The target is the lactose/cellobiose-specific phosphotransferase system IIB protein from an Erysipelotrichaceae bacterium.

Target sequence: MNILLICAAGMTTSILVNNMRKFADPSDKISAYPLVFLSEHIQDCDVILVGPQTSHMFKVIEDEAKALGKGVAMMDPTALAKVDGAVMYQQAKDLYESLPKL

Starting minibinder: MKFAEDFKGLSKEEMIEVWQELKEIVEYMIREKEKKGVDVSSIKKKAEKFFDDAISAFKKHGDDEDFERYAKEYEKLLDELA

Predicted structure:
């Protein structure tokens, strides 16, 4: 599955992504971008996790993602605050598995 | 201290950036509790003091011993907030 994080790009996000990759399948892709790059990446992803700093735009992101059949949720803020790659990856996987099969 | 291990070896400037980013995340968590009607006045003051102290300490020096001390206090703050 292809995971897209829409959040403030920074040191914490970079460490979180590295920690998530420790639990990922080799075929998984995990990318993080600020909101301004959503349109470039939204079609290539399966699920979107939205960071707290972008939460004011969540509804807009959700509407666009659902129109394209993409999973979307707010990041678990506790997992983000702990840079917990296991919990964050599992959140993405649960979201992906909740999608209608096509 | 698994949290402290993830940030080991960062420069002091990089750690200041991390503390600023974590402050924003904790502020988000506090706002979400406040929206649910939780009285956040105590935890809000504790969080503000913690991040001010951590950022100030790392601007002065910020070695591995300072980071481990502040990482322990950060974990306590998150436990109270969760």
């Amino acid at each position: 599955m292809n995971i897209l994080l829409i959040c403030a790009a920074g040191m914490t996000t970079s460490i979180l992504v590295n920690n998530m990759r420790k639990f990922a399948d080799p075929s998984d892709k995990i990318s993080a971008y600020p909101l301004v790059f959503l349109s470039e990446h939204i079609q290539d992803c399966d699920v979107i996790l939205v960071g707290p700093q972008t939460s004011h735009m969540f509804k807009v992101i959700e509407d666009e993602a659902k129109a394209l059949g993409k999973g979307v949720a707010m990041m678990d803020p506790t997992a983000l605050a702990k840079v917990d790659g296991a919990v964050m990856y599992q959140q993405a996987k649960d979201l992906y598995e909740s999608l209608p099969k096509l | 201290m698994k949290f402290a291990e993830d940030f080991k070896g960062l420069s002091k400037e990089e750690m200041i950036e991390v503390w600023q980013e974590l402050k924003e995340i904790v502020e988000y968590m506090i706002r979400e509790k406040e929206k649910k009607g939780v009285d956040v006045s105590s935890i809000k003051k504790k969080a503000e003091k913690f991040f001010d102290d951590a950022i100030s300490a790392f601007k002065k020096h910020g070695d591995d011993e300072d980071f481990e001390r502040y990482a322990k206090e950060y974990e306590k703050l998150l436990d109270e907030l969760a």

The structures and binding effects described here may be plausible, but all are computed predictions and none is measured.

Trial 1 makes L10I, E21S and Y28I in the starting design, our first template. Binder L10 touches target M11, Y28 rests on target P52 and P77, and E21 hydrogen-bonds to the target's M11 and T12 backbone and T12 side chain. Carrying these substitutions, the binder is predicted to bind about as well as the template, which stays. S21 keeps a hydrogen bond to target T12, I28 meets target P52 and Q53, and I10 only grazes target M11. A small polar residue may preserve enough of the glutamate's role.

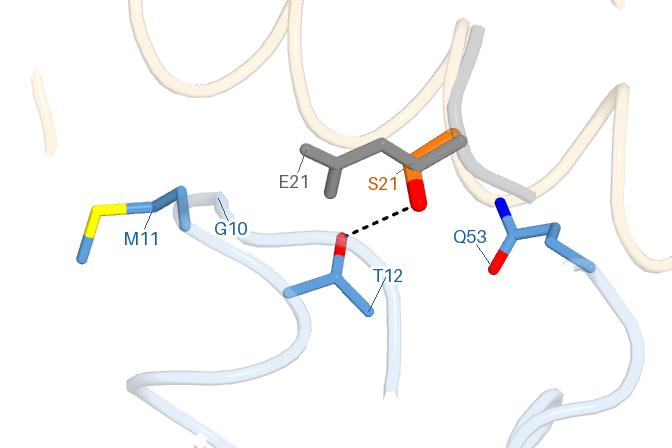
E21S is shown with the old side chain gray, the new one orange, and target G10, M11, T12 and Q53 blue. Only one of the repeated predictions is pictured each time, with dashes for its possible hydrogen bonds; the text goes by what most predictions agree on, which may be fewer bonds.

Trial 2 combines D6Q, E17N and L22Y. On the target, the aspartate contacts I15, N19 and V83, the glutamate M11, and the leucine A81. The variant shows reduced predicted binding. Q6 hydrogen-bonds to target N19 and the K82 backbone, N17 loses contact, and Y22 spreads across target T12, A81 and V83. Lost packing at 17 or crowding at 22 could be responsible.

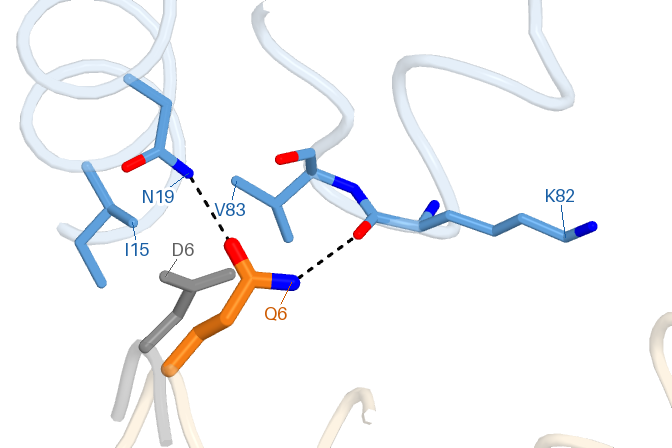
D6Q is shown with target I15, N19, K82 and V83.

Trial 3 tries F7L, E21Y and L78Y. Binder F7 lies against target I15 and V83, E21 holds target M11 and T12, and L78 covers target A81 and K82. Following these substitutions, the target is expected to be bound far worse than by the template. Y78 keeps both partners and L7 keeps target I15, while Y21 touches target T12 and L80 without hydrogen bonding. That loss is a likely cause, since a carboxylate suits the exposed backbone NH groups at the start of a helix, where target M11 and T12 sit.

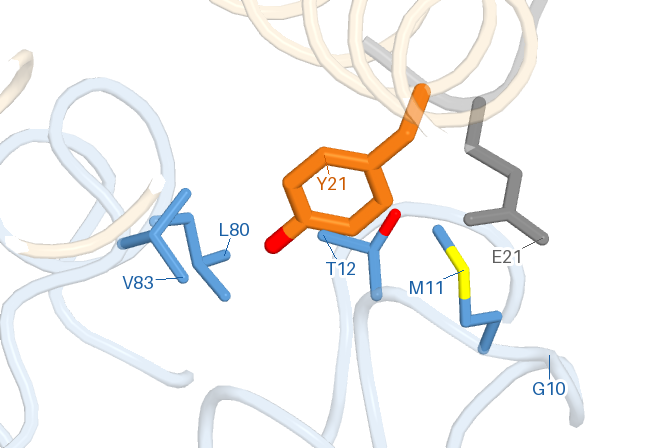
E21Y is shown with target G10, M11, T12, L80 and V83.

Trial 4 introduces V18L, E24R and I25L. Binder V18 touches target M11, E24 hydrogen-bonds to target Q53, and I25 sits on target L80 and A81. With these changes, modelled binding is impaired relative to the template. L18 and R24 make only glancing contacts, and although L25 adds target P52, binder L22 comes off target A81. The missing hydrogen bond and altered side-chain shapes may both contribute.

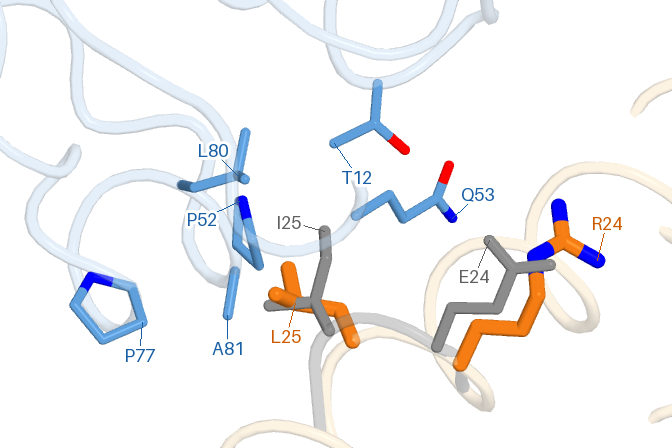
I25L and E24R are shown with target P52, Q53, L80 and A81.

Trial 5 makes E17D, V18N and E21K, at three positions that all contact target M11. This variant is predicted to bind less well. N18 hydrogen-bonds to target T12, but D17 hardly reaches the target, and K21 trades the glutamate's hydrogen bonds for contact with target A8. A positive charge is probably a poor match for the start of this helix.

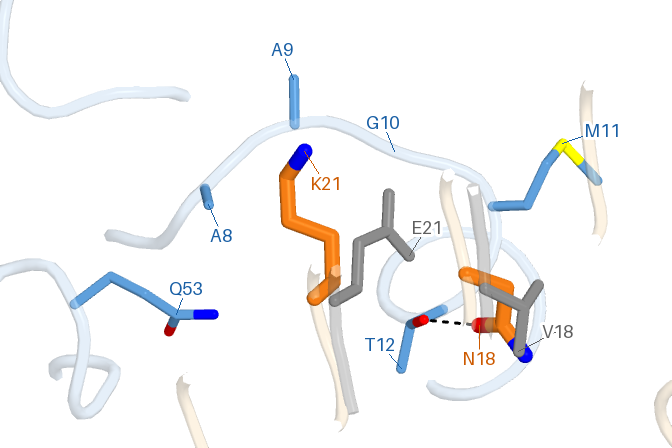
E21K and V18N are shown with target A8, G10, M11 and T12.

Trial 6 tests V18Y, E21H and E24L, replacing a contact with target M11 and the hydrogen bonds to target M11, T12 and Q53. After these substitutions, the target is expected to be bound much more weakly. Y18 reaches target T12, I15 and V83, and L24 merely brushes target Q53. H21 bonds to target T12 but not to the backbone. Serine did likewise without an overall penalty, so the added bulk or the loss at 24 may explain the difference.

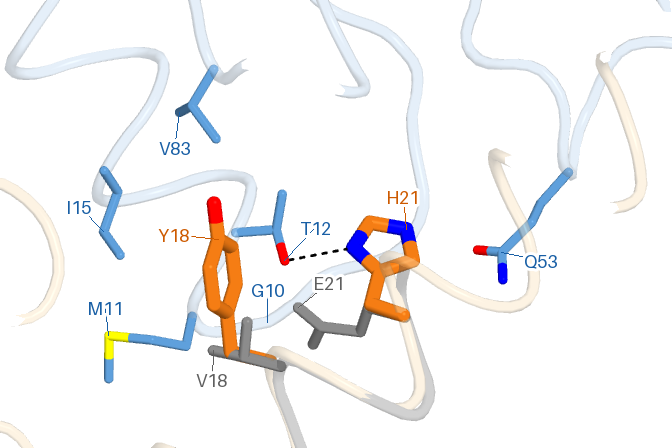
E21H and V18Y are shown with target M11, T12, I15 and V83.

Trial 7 brings in E14I, E17W and Y74L. Both glutamates lean on target M11, and Y74 hydrogen-bonds to the backbone of target A81. Carrying this set, the binder is greatly impaired in predicted binding. I14 retains target M11, W17 shifts to target G10, and L74 has no lasting contact. Losing the tyrosine's hydrogen bond plausibly hurts, despite a new salt bridge from binder D79 to target K82.

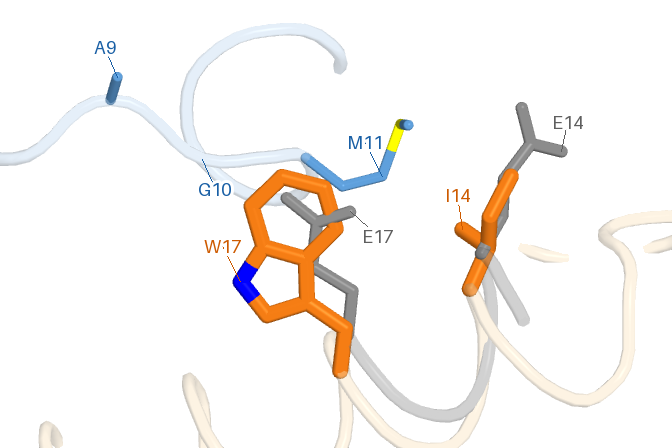
E17W and E14I are shown with target A9, G10 and M11.

Trial 8 pairs D6Q with A82S. Binder D6 bonds to target N19 and touches target I15 and V83, while the binder's terminal A82 has no stable partner. The variant shows improved predicted binding and becomes the template. Q6 keeps the bond to target N19 and adds one to the target K82 backbone, while S82 remains unengaged. The longer glutamine looks the likelier contributor, which would suggest that trial 2 suffered from its other substitutions.

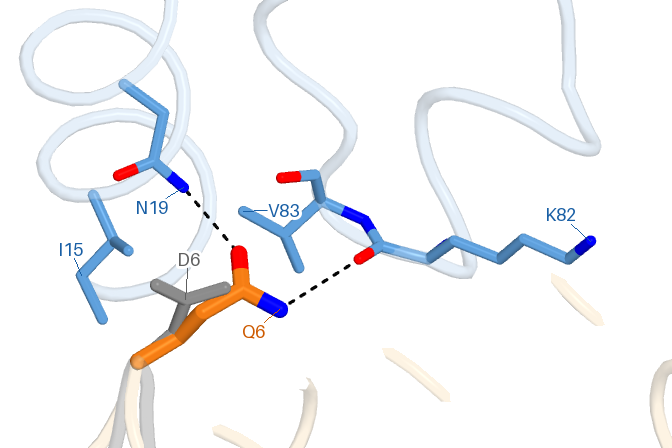
D6Q is shown with target I15, N19, K82 and V83.

Trial 9 applies E21I and M29N to this template. E21 caps the target helix at M11 and T12, and M29 lies by target P77. Following the pair, the target is predicted to be bound far worse. N29 gains a hydrogen bond to the target P77 backbone, but I21 simply rests on target T12. Isoleucine's side chain cannot hydrogen-bond, which again points to a need for polarity here.

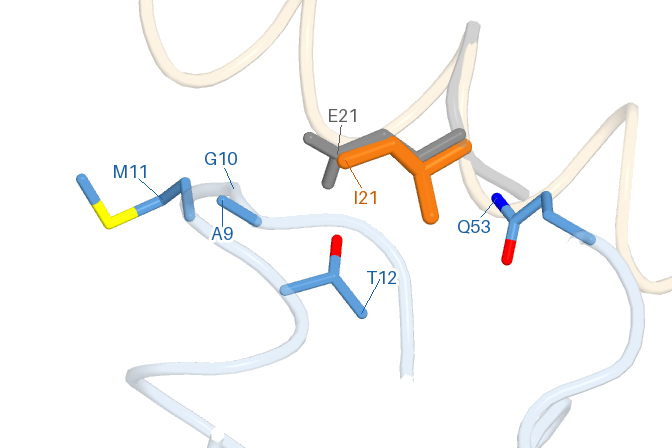
E21I is shown with target G10, M11, T12 and Q53.

Trial 10 makes F7R, V18T and Y74K. In this template F7 touches target I15, V18 skims target M11 and T12, and Y74 bonds to target A81. So changed, the binder falls far below the template in computed binding. All three new residues make only marginal contact, and binder Q6 loses both hydrogen bonds. Flexible, charged side chains probably replace the rings poorly on this largely nonpolar surface.

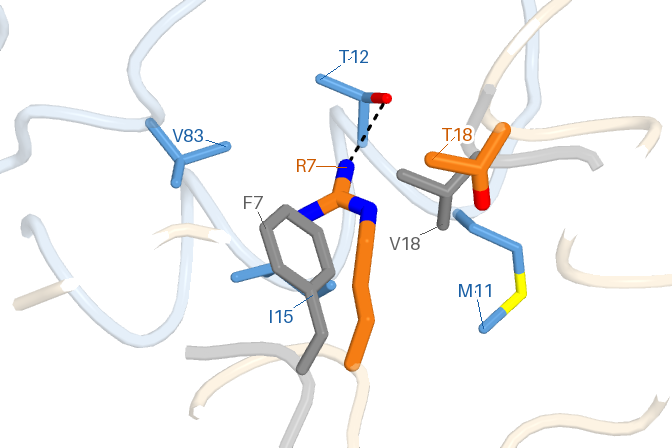
F7R and V18T are shown with target M11, T12, I15 and V83.

Trial 11 combines I16V, K72P and L78V. Of the old residues only L78 steadily touches the target, at A81 and K82. The variant shows better predicted binding and is the new template. V78 keeps both contacts, binder D79 forms a salt bridge with target K82, and binder S82 now hydrogen-bonds to target T78. The smaller valine, or a proline-induced bend in helix 4, may let the binder's tail settle closer, but neither is tested alone.

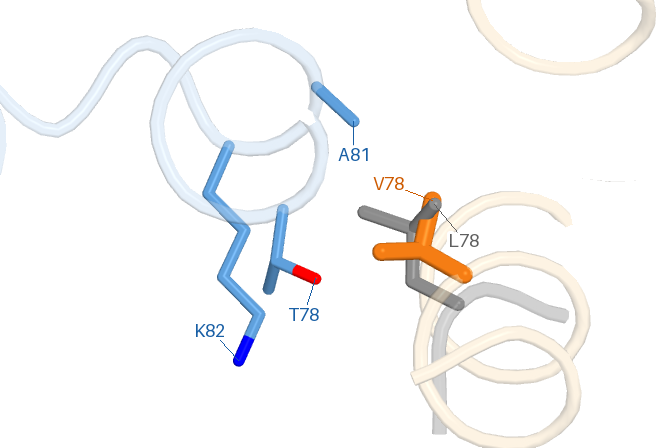
L78V is shown with target T78, A81 and K82.

Trial 12 tries E17Q, K44R and S82A. Binder E17 touches target M11, K44 has no regular partner, and S82 bonds to target T78. After these substitutions, the target is expected to be bound about as well as by the template, which is retained. Q17 keeps its contact, R44 stays unengaged, and A82 loses the hydrogen bond while binder M29 picks up target T78. The terminal bond therefore seems dispensable.

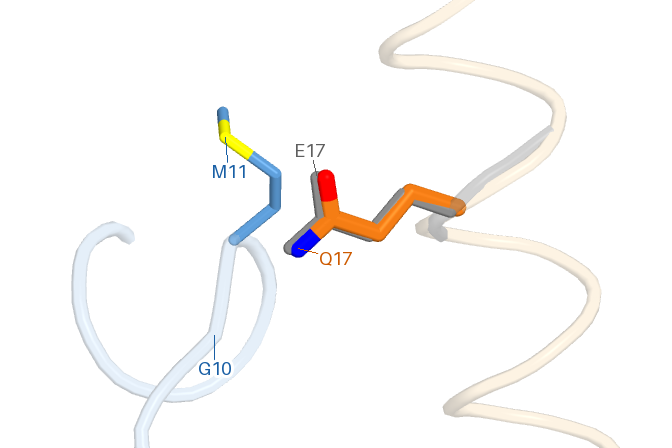
E17Q is shown with target G10 and M11.

Trial 13 tests E17Y and Y28F, where E17 meets target M11 and Y28 covers target P52 and P77. Carrying both, the binder is essentially unchanged in predicted binding, and the template stays. Both new rings keep those partners, suggesting that the prolines have no need of the hydroxyl at 28. Binder Q6 loses its bond to target K82, perhaps offset by binder F3 and F7 reaching target V83.

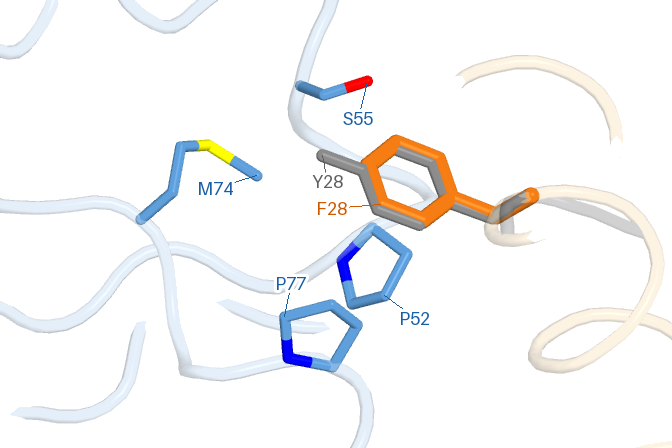
Y28F is shown with target P52, S55, M74 and P77.

Trial 14 introduces L10P, E17M and E24Q. Binder L10 and E17 flank target M11, and E24 bonds to target Q53. This variant has reduced modelled binding. P10 and Q24 preserve their interactions, while M17 disengages. That loss or a stiffer loop might matter, but the contacts do not clearly explain the drop.

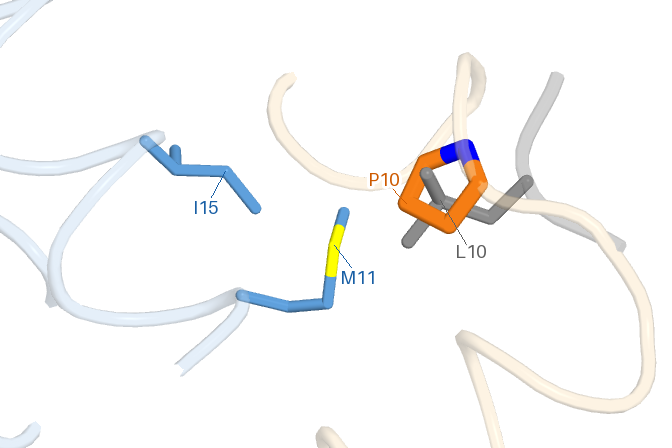
L10P is shown with target M11 and I15.

Trial 15 makes E17K, E21P and E24P, replacing the glutamates that face target M11, T12 and Q53. Following these changes, the target is predicted to be bound much worse. K17 and P21 scarcely touch it, and P24 meets target Q53 without a hydrogen bond. The binder V18 backbone gains a bond to target T12, but the glutamate network is gone, and two prolines probably distort helix 2.

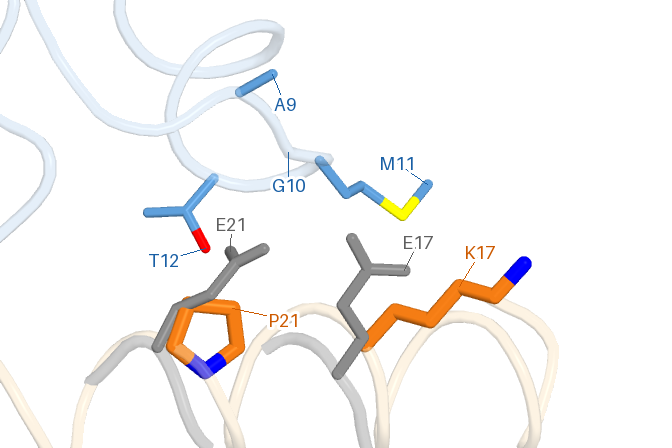
E21P and E17K are shown with target A9, G10, M11 and T12.

Trial 16 combines F3Y, I25M and Y28D. Binder F3 touches target K82, I25 target L80 and A81, and Y28 target P52 and P77. With this set, predicted binding is severely impaired relative to the template. Y3 adds a hydrogen bond to the target A81 backbone, but M25 exchanges target A81 for T12, and D28 loses target P77. Isoleucine lost that proline too and was tolerated, so placing a charge on this nonpolar patch may be the greater problem.

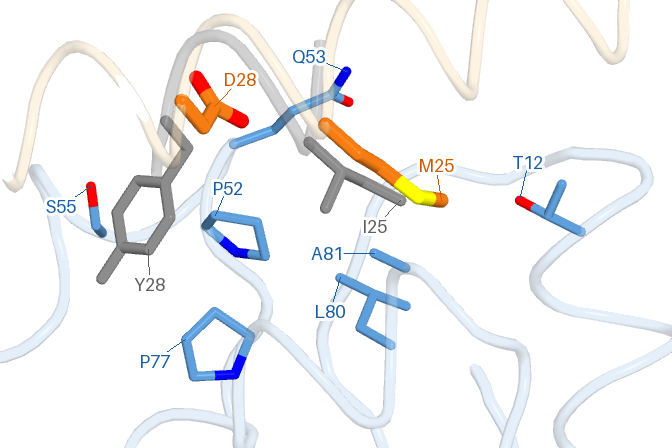
I25M and Y28D are shown with target T12, P52, P77, L80 and A81.

The best design is that of trial 11, which carries D6Q, I16V, K72P, L78V and A82S and is predicted to bind far better than the start.

Final sequence: MKFAEQFKGLSKEEMVEVWQELKEIVEYMIREKEKKGVDVSSIKKKAEKFFDDAISAFKKHGDDEDFERYAPEYEKLVDELS

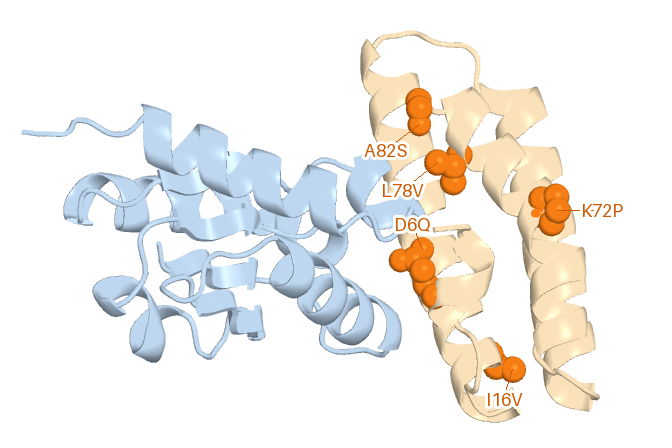
The final complex is shown with the target pale blue, the binder pale orange, and the side chains that differ from the start as orange spheres.

For this target, the predictions favor a polar anchor surrounded by nonpolar packing, though every lesson comes from combined substitutions. The anchor is binder E21, hydrogen-bonded to target M11 and T12, and serine is its only tested replacement that appears tolerated. Around it, they favor keeping L10 and V18 on target M11, F7 on target I15, I25 on target L80 and A81, and an aromatic or other hydrophobic residue at 28 against target P52.

At the edges, they favor binder Q6 toward target N19 and K82, E24 toward target Q53, and Y74 toward the target A81 backbone, with a compact V78 and acidic D79 beside target K82. Binder position 17 accepts glutamine or tyrosine, which both keep contact with target M11. The changes to avoid are bulky, nonpolar or positive residues at 21, charges at 7, 28 or 74, removal of the tyrosine at 74, and prolines within helix 2.